Reshaping a minibinder against an AraC effector-binding domain

The starting design was a 70-residue, three-helix minibinder, lying with its second helix across a bacterial AraC effector-binding domain-containing protein. Its structure and all the structures and outcomes below are predictions, with no measurements behind them.

Target sequence: MVQVALETVTPQVLAAVTDRVQIKDIPTAWEPALYQVKAFLAERTDLGGEGRQVFVYHHPTQRDQPMEIDFGIEVPKPFEPAGAVKCVSTPEGRVASATHIGSLKTLPQTHMAIHQWCAANGHGIGGFSWETYEWGDGPDPIKTEVRYLLR

Starting binder: QEELEEEVKELMKEVKKALKKSKNSRDAWFLFMYFFRFFREFADDDDDDEPVYLLVIRLLKALIKYLSQQ

Predicted starting complex, target first:
């Protein structure tokens, strides 16, 4: 059972490709976007090395609109945009967060748990959520930090 | 199994009805889009179709319950 916590976060700078993605394309849009970010970082040793993969979801304001997603990798400092790769930041402030351990197939359960927790505790969601991926190594499980900006 | 697939279709209709009746909720719409992503991804999994449908059914029922409490 995932535990949801209230925490205060500061922005994390990302090198990201932003795409407006139709619902049917969301599962596959990340690959070409992330490839561009990785290619950019390979040429920028001052920015590369230790960043985690971060996907930032901009929640749609109207039905049937595509979802805007920043497909990103953490970088240690701001930088000038290059081609499709731009400098963006994760939101700051109060978040509801949970650590998802294991298969990405069950990620929706963690997202639902956060929504339920927010409703039960009287928190409004502020239109952004993001996933930070920590890939396992050998027997270590995948960890995904899921955060929702609160109003 | 066809029974599970039909149950998923019926639950999707219920979710859409609940979304239409909910107040303009940005949160509910995002969650629906996020879940829809995983339906397609899970449905194409060759490992084990029946457990995937059972997970989808559980998630849809949870979503309907959540929407009804808004």
């Amino acid at each position: 059972m995932v535990q949801v916590a209230l925490e205060t976060v500061t922005p994390q700078v990302l090198a990201a490709v932003t795409d407006r993605v139709q619902i049917k394309d969301i599962p596959t849009a990340w690959e070409p976007a992330l490839y561009q970010v990785k290619a950019f970082l390979a040429e920028r040793t001052d920015l590369g090395g230790e960043g985690r993969q971060v996907f930032v979801y901009h929640h749609p304001t109207q039905r049937d609109q595509p979802m805007e997603i920043d497909f990103g990798i953490e970088v240690p400092k701001p930088f000038e945009p290059a081609g499709a790769v731009k400098c963006v930041s994760t939101p700051e402030g109060r978040v509801a967060s949970a650590t998802h351990i294991g298969s990405l197939k069950t990620l929706p359960q963690t997202h639902m748990a956060i929504h339920q927790w927010c409703a039960a505790n009287g928190h409004g969601i502020g239109g952004f959520s993001w996933e930070t991926y920590e890939w396992g190594d050998g027997p270590d499980p995948i960890k995904t930090e899921v955060r929702y900006l609160l109003r | 199994q066809e029974e599970l697939e039909e149950e998923v279709k019926e639950l999707m209709k219920e979710v859409k009805k609940a979304l239409k009746k909910s107040k303009n909720s940005r949160d509910a719409w995002f969650l629906f889009m996020y879940f829809f992503r995983f339906f397609r991804e899970f449905a194409d999994d060759d490992d084990d179709d029946e457990p995937v449908y059972l997970l989808v059914i559980r998630l849809l029922k949870a979503l309907i319950k959540y929407l009804s409490q808004q």

On the binder's second helix, F30 sat among target Y57, H59, P60, M67 and Y148, with M33 nearby against target I23, P60 and M67. Binder L31, Y34, F35 and F38 covered the target helix running from L107 to H115, and the binder's third helix lay along that helix too. Each trial was compared with the best design so far, called the working design, which at first was this one.

The first trial applied L19T, F38Y and L63P to the binder, and predicted binding went far down. F38 had rested on target L107 and P108, L63 on target M112, and L19 had made a backbone hydrogen bond to target R63. The variant could not be placed reliably. Proline may have disrupted the third helix, although three simultaneous replacements leave the cause open.

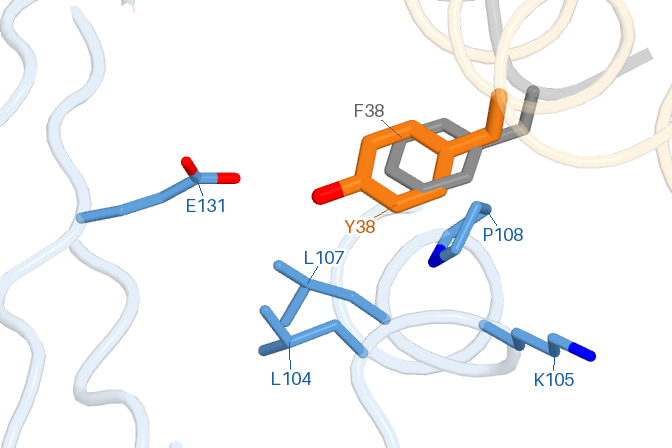
F38Y near target L107 and P108, with the old side chain gray, the new one orange and target residues blue. Only one of the repeated predictions is pictured each time, with dashes for its possible hydrogen bonds; the discussion ignores those that don't recur across predictions.

Next came F30L, L59E and L63V, and the modelled hold was far looser. No dependable binding position emerged. The replacements removed the ring beside target Y57 and Y148, put a charge where L59 had met target P108 and Q109, and shortened the side chain at target M112. Together they plausibly cost too much nonpolar contact.

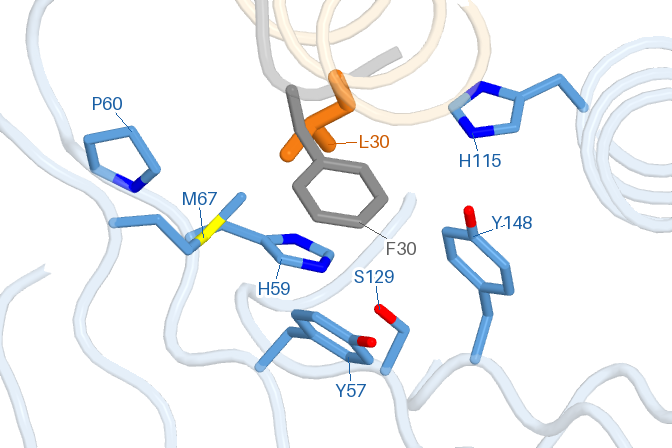
F30L among target Y57, H59, P60, M67 and Y148.

With V52A and L55E, binding was expected to stay about level, so the working design was unchanged. Neither residue at 52 touched the target consistently. L55 had leaned on target T106 and Q109, whereas the glutamate hydrogen-bonded to Q109, apparently a fair exchange on this polar patch.

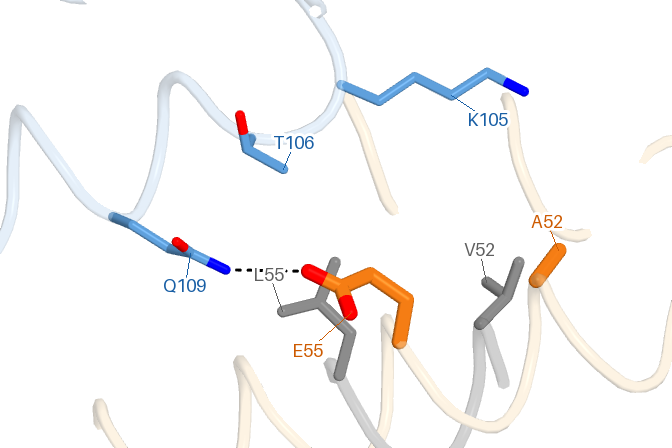
L55E and V52A beside target K105, T106 and Q109.

The K20R, L55M and L63I form was predicted to grip less tightly. Position 20 still only grazed target R63, and I63 kept the contact with target M112. However, M55 merely brushed the patch that leucine had covered, and binder Y66 lost target Q116, suggesting a less snug third helix.

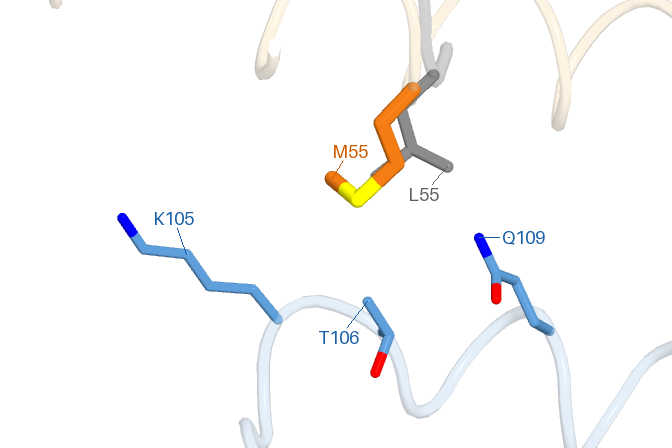
L55M beside target K105, T106 and Q109.

The variant carrying R26Q, F30D, M33E and F38E bound far less tightly in the prediction. Its placement was uncertain. R26 had been marginal, but the other three replacements put acids against largely nonpolar surfaces, including target P60, M67 and P108. Stripping water from those charges would probably be costly.

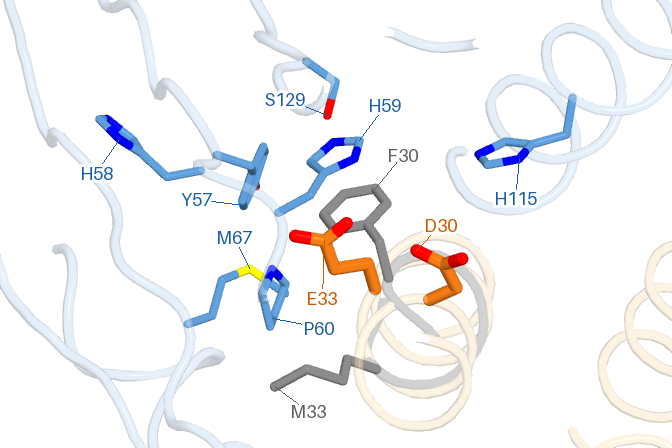
F30D and M33E laid onto the earlier design's pose, near target Y57, H59, P60 and M67.

When F30Q, F38Y, L59H and Q70N were applied, predicted binding fell steeply. Again there was no trustworthy complex. Q70 had hardly reached target A119, so the likelier trouble was added polarity at the three positions that had made nonpolar contacts.

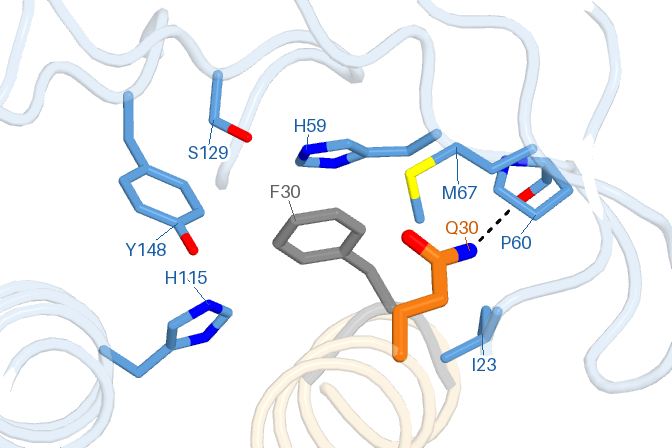
F30Q near target H59, P60, M67 and Y148.

Changing to D27V, F30S and F35L left the computed hold far looser. D27 had lain against target I125, and F35 against target P108 and M112. With no settled pose to inspect, the loss of two aromatic rings is only a plausible explanation.

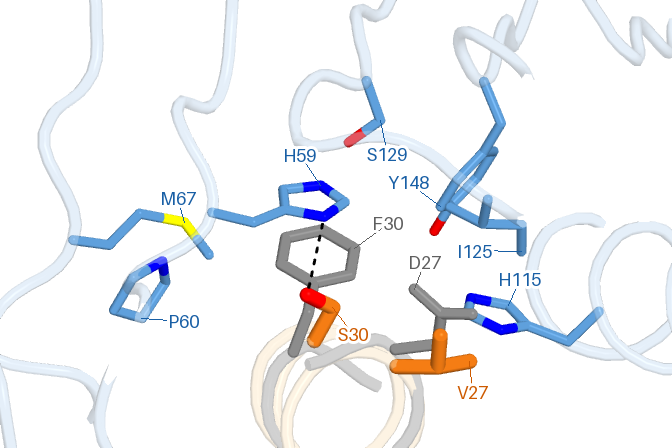
F30S and D27V near target H59, M67, I125 and Y148.

For L19Y, F30R and F42I, binding was expected to decrease. The model found no convincing placement. Arginine brought a long, charged side chain to F30's largely aromatic pocket, and isoleucine removed the ring that had rested on target K105. Either might have contributed, as might the tyrosine near target R63.

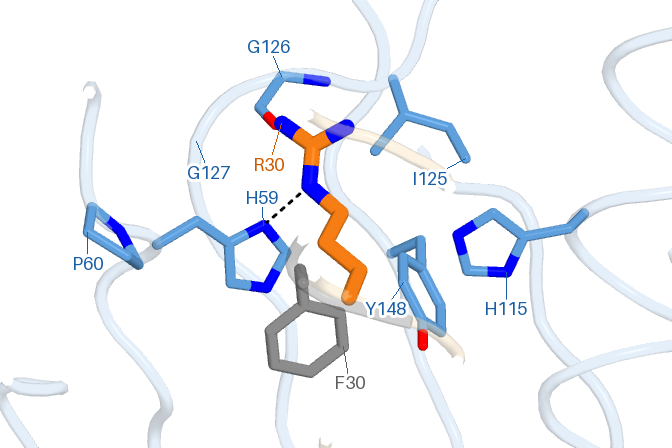
F30R near target H59, P60, I125 and Y148.

The F30N, Y34E and L63F form had a far weaker predicted grip. Y34 had touched target Y57 and P108 and hydrogen-bonded to target H111 and E131. A glutamate there could repel E131, but the docking was too uncertain to separate that from the asparagine at 30 or the extra bulk at 63.

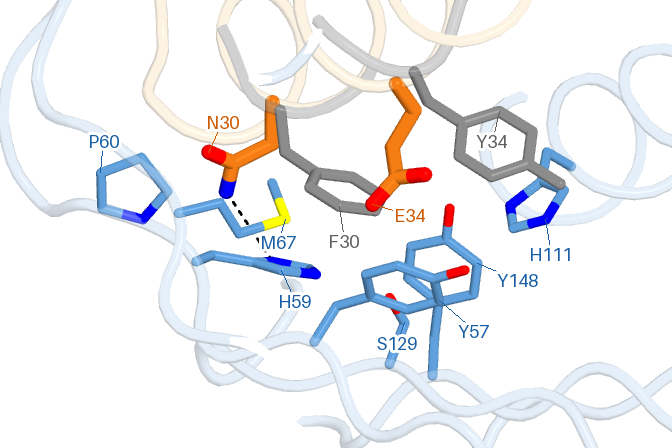
Y34E and F30N near target Y57, H59, H111 and Y148.

The L31D and L59F variant was modelled as binding less tightly than the working design. It had no clear position on the target. L31 had nestled against target H111, M112 and H115, where a short, charged aspartate seems a poor substitute, and phenylalanine at 59 may have crowded target P108 and Q109.

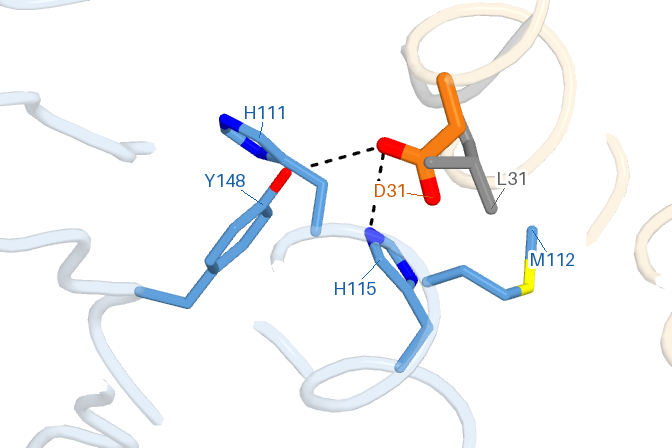
L31D beside target H111, M112 and H115.

Applying L19F, F35W, R40L and F42H sent predicted binding down. Positions 19 and 42 kept their partners, and L40 reached target I23, K24 and P27, where arginine had only skimmed K24. But W35 retained only target P108, losing M112, and binder Y66 lost target Q116. Those losses may have outweighed the gains.

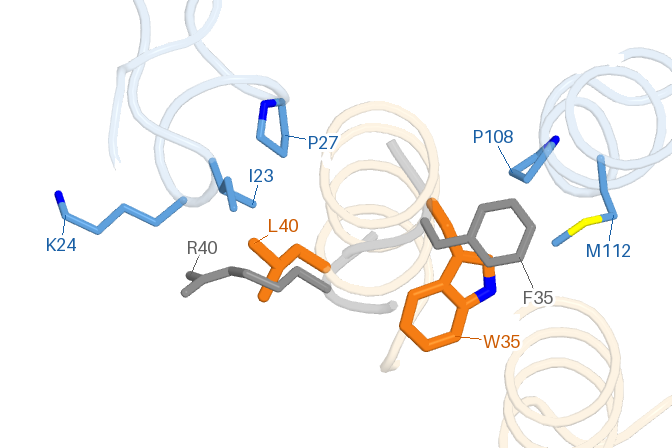
R40L and F35W with target I23, K24, P27, P108 and M112.

After F30Y, F35Q and F42L, the modelled hold was far looser. No reliable pose remained. The added hydroxyl at 30 may have fitted poorly, while glutamine at 35 offered a polar amide to target P108 and M112, and position 42 lost its ring.

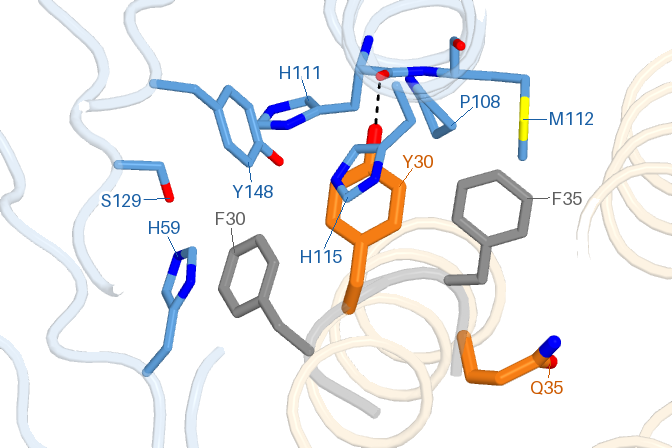
F30Y and F35Q near target H59, P108, M112 and Y148.

With F30V, Y34L and F38H, expected binding stayed about level, and the variant was not carried forward. V30 touched only target H59. L34 lay against target Y57 and H111 without tyrosine's hydrogen bonds. H38 kept target L107 and P108 and added a hydrogen bond to the backbone of target L104, which may have compensated. So F30 was not indispensable, at least in this combination.

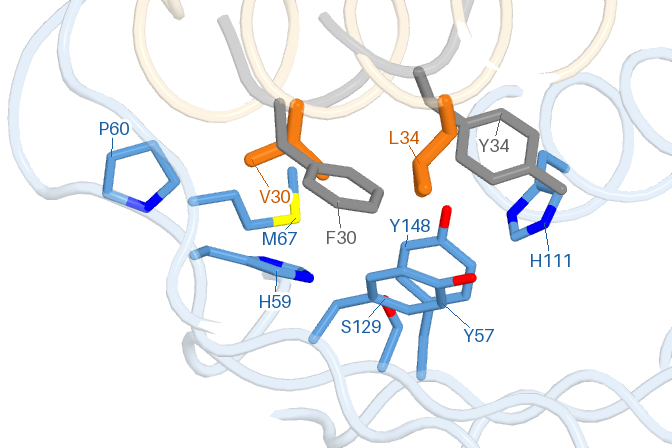
Y34L and F30V near target Y57, H59, H111 and Y148.

The R26K, L31Y and Q70K form was predicted to grip far less tightly. It could not be positioned with confidence. Because R26 and Q70 had made only glancing contact, suspicion falls on the tyrosine, perhaps too large for leucine's place against target H111, M112 and H115.

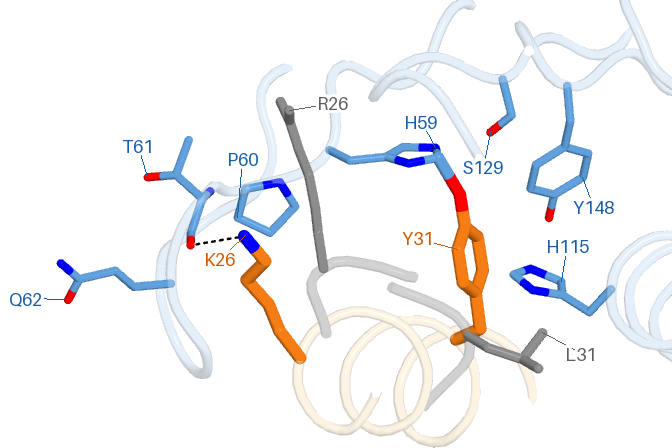
L31Y and R26K near target H59, P60, T61 and H115.

The variant with Y34V, R40A, D44Y and L55E bound more tightly in the prediction and became the working design. V34 kept target P108 and H111 despite giving up tyrosine's hydrogen bonds. A40 and binder F36 picked up target P27, and binder W29 reached target I23. E55 rested on target T106, while Y44, like the aspartate, made no lasting contact. Smaller side chains may have let the second helix settle closer, though no single replacement can take the credit.

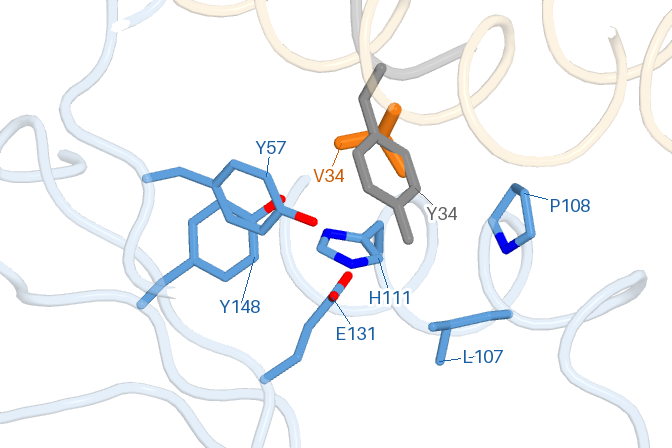
Y34V near target Y57, P108, H111 and E131.

When D27E, F36E and F38T were added, predicted binding went up, and all three were kept. The longer E27 still touched target I125, but also hydrogen-bonded to its backbone and formed a salt bridge with target R151. E36 kept only I23 of its former target partners I23, K24 and P27. T38 traded target L104 and L107 for K105, retaining P108. Binder R26 gained a hydrogen bond to the backbone of target H59, and Y44 reached target P27. The new polar links may have repaid the lost aromatic contact.

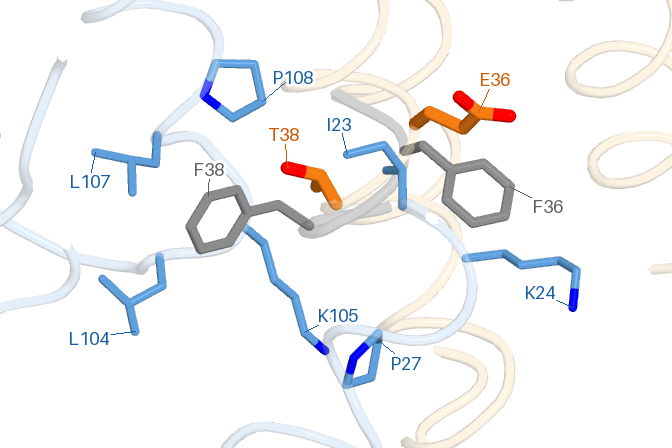
F38T and F36E with target I23, K24, P27, K105 and P108.

Then came E41F, V52A and Y66F, which tightened the computed hold and entered the working design. E41 had touched only target P27, whereas F41 spread over target I26, P27 and W30, a nonpolar patch well suited to a ring. F66 added target A119 to H115 and Q116. A52 stayed against target K105, which now formed salt bridges with binder D47 and D49. Any of these gains could have helped.

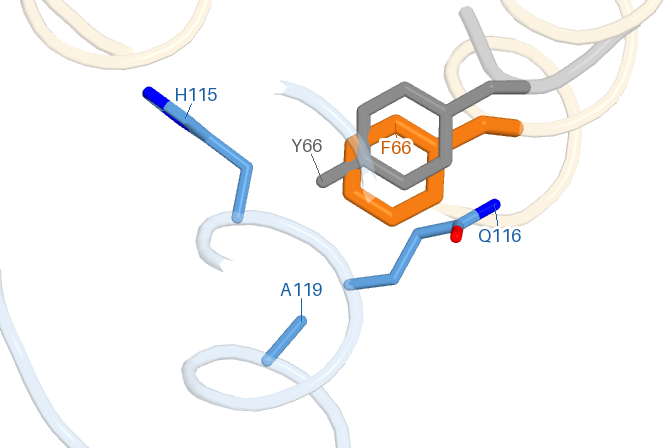
Y66F beside target H115, Q116 and A119.

With S22M and A28L, binding was expected to increase, and both were kept. Neither original residue had held a steady contact, and M22 and L28 only brushed target R63 and H115, respectively. Elsewhere, binder E27 hydrogen-bonded to the backbone of target G127, and binder R58 to target Q109. The replacements' own contacts do not explain the gain.

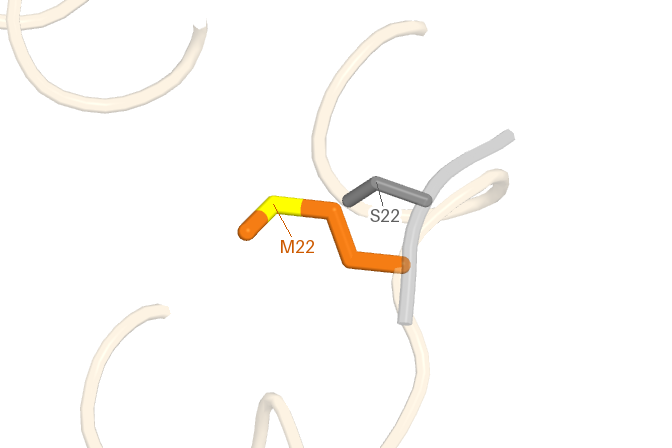
S22M, with no target residue close enough to be drawn.

That design was the best overall, with a confidently modelled interface and predicted binding far better than the start. It carried S22M, D27E, A28L, Y34V, F36E, F38T, R40A, E41F, D44Y, V52A, L55E and Y66F.

Final binder: QEELEEEVKELMKEVKKALKKMKNSRELWFLFMVFERTFAFFAYDDDDDEPAYLEVIRLLKALIKFLSQQ

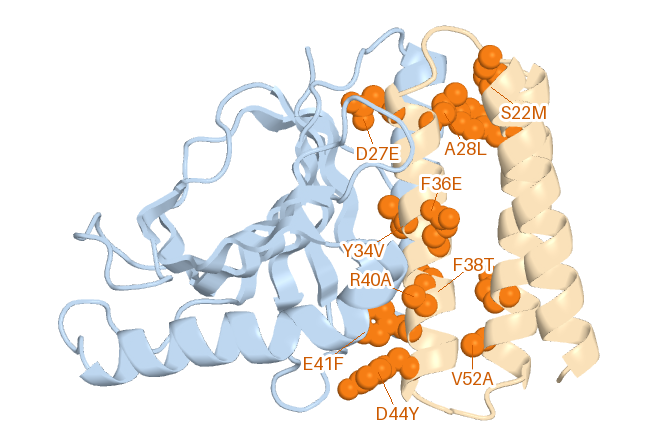
The final complex, with the target pale blue, the binder pale orange and side chains that differ from the start as orange spheres.

For this target, the predictions favor a nonpolar center on the binder's second helix: F30 among target Y57, H59, M67 and Y148, L31 against target H111, M112 and H115, M33 against target I23, P60 and M67, and F35 on target P108. They accept smaller residues at binder positions 34, 38 and 40, and favor rings at 41 and 44 over the target surface around P27. On the third helix, L59 and L63 cover target M112, while F66 reaches from target H115 to A119.

Around that center, the predictions favor polar partners: binder R26 and E27 for the target loops around H59 and G127, binder R37 for target Y57 and E131, binder D47 and D49 for target K105, and binder R58 for target Q109. They argue against charged or small polar residues at binder position 30, acids at 31, 33 and 34, bulky rings at 31, 59 and 63, and proline in the third helix. All of these replacements came in combinations, so the overall pattern deserves more trust than any single assignment.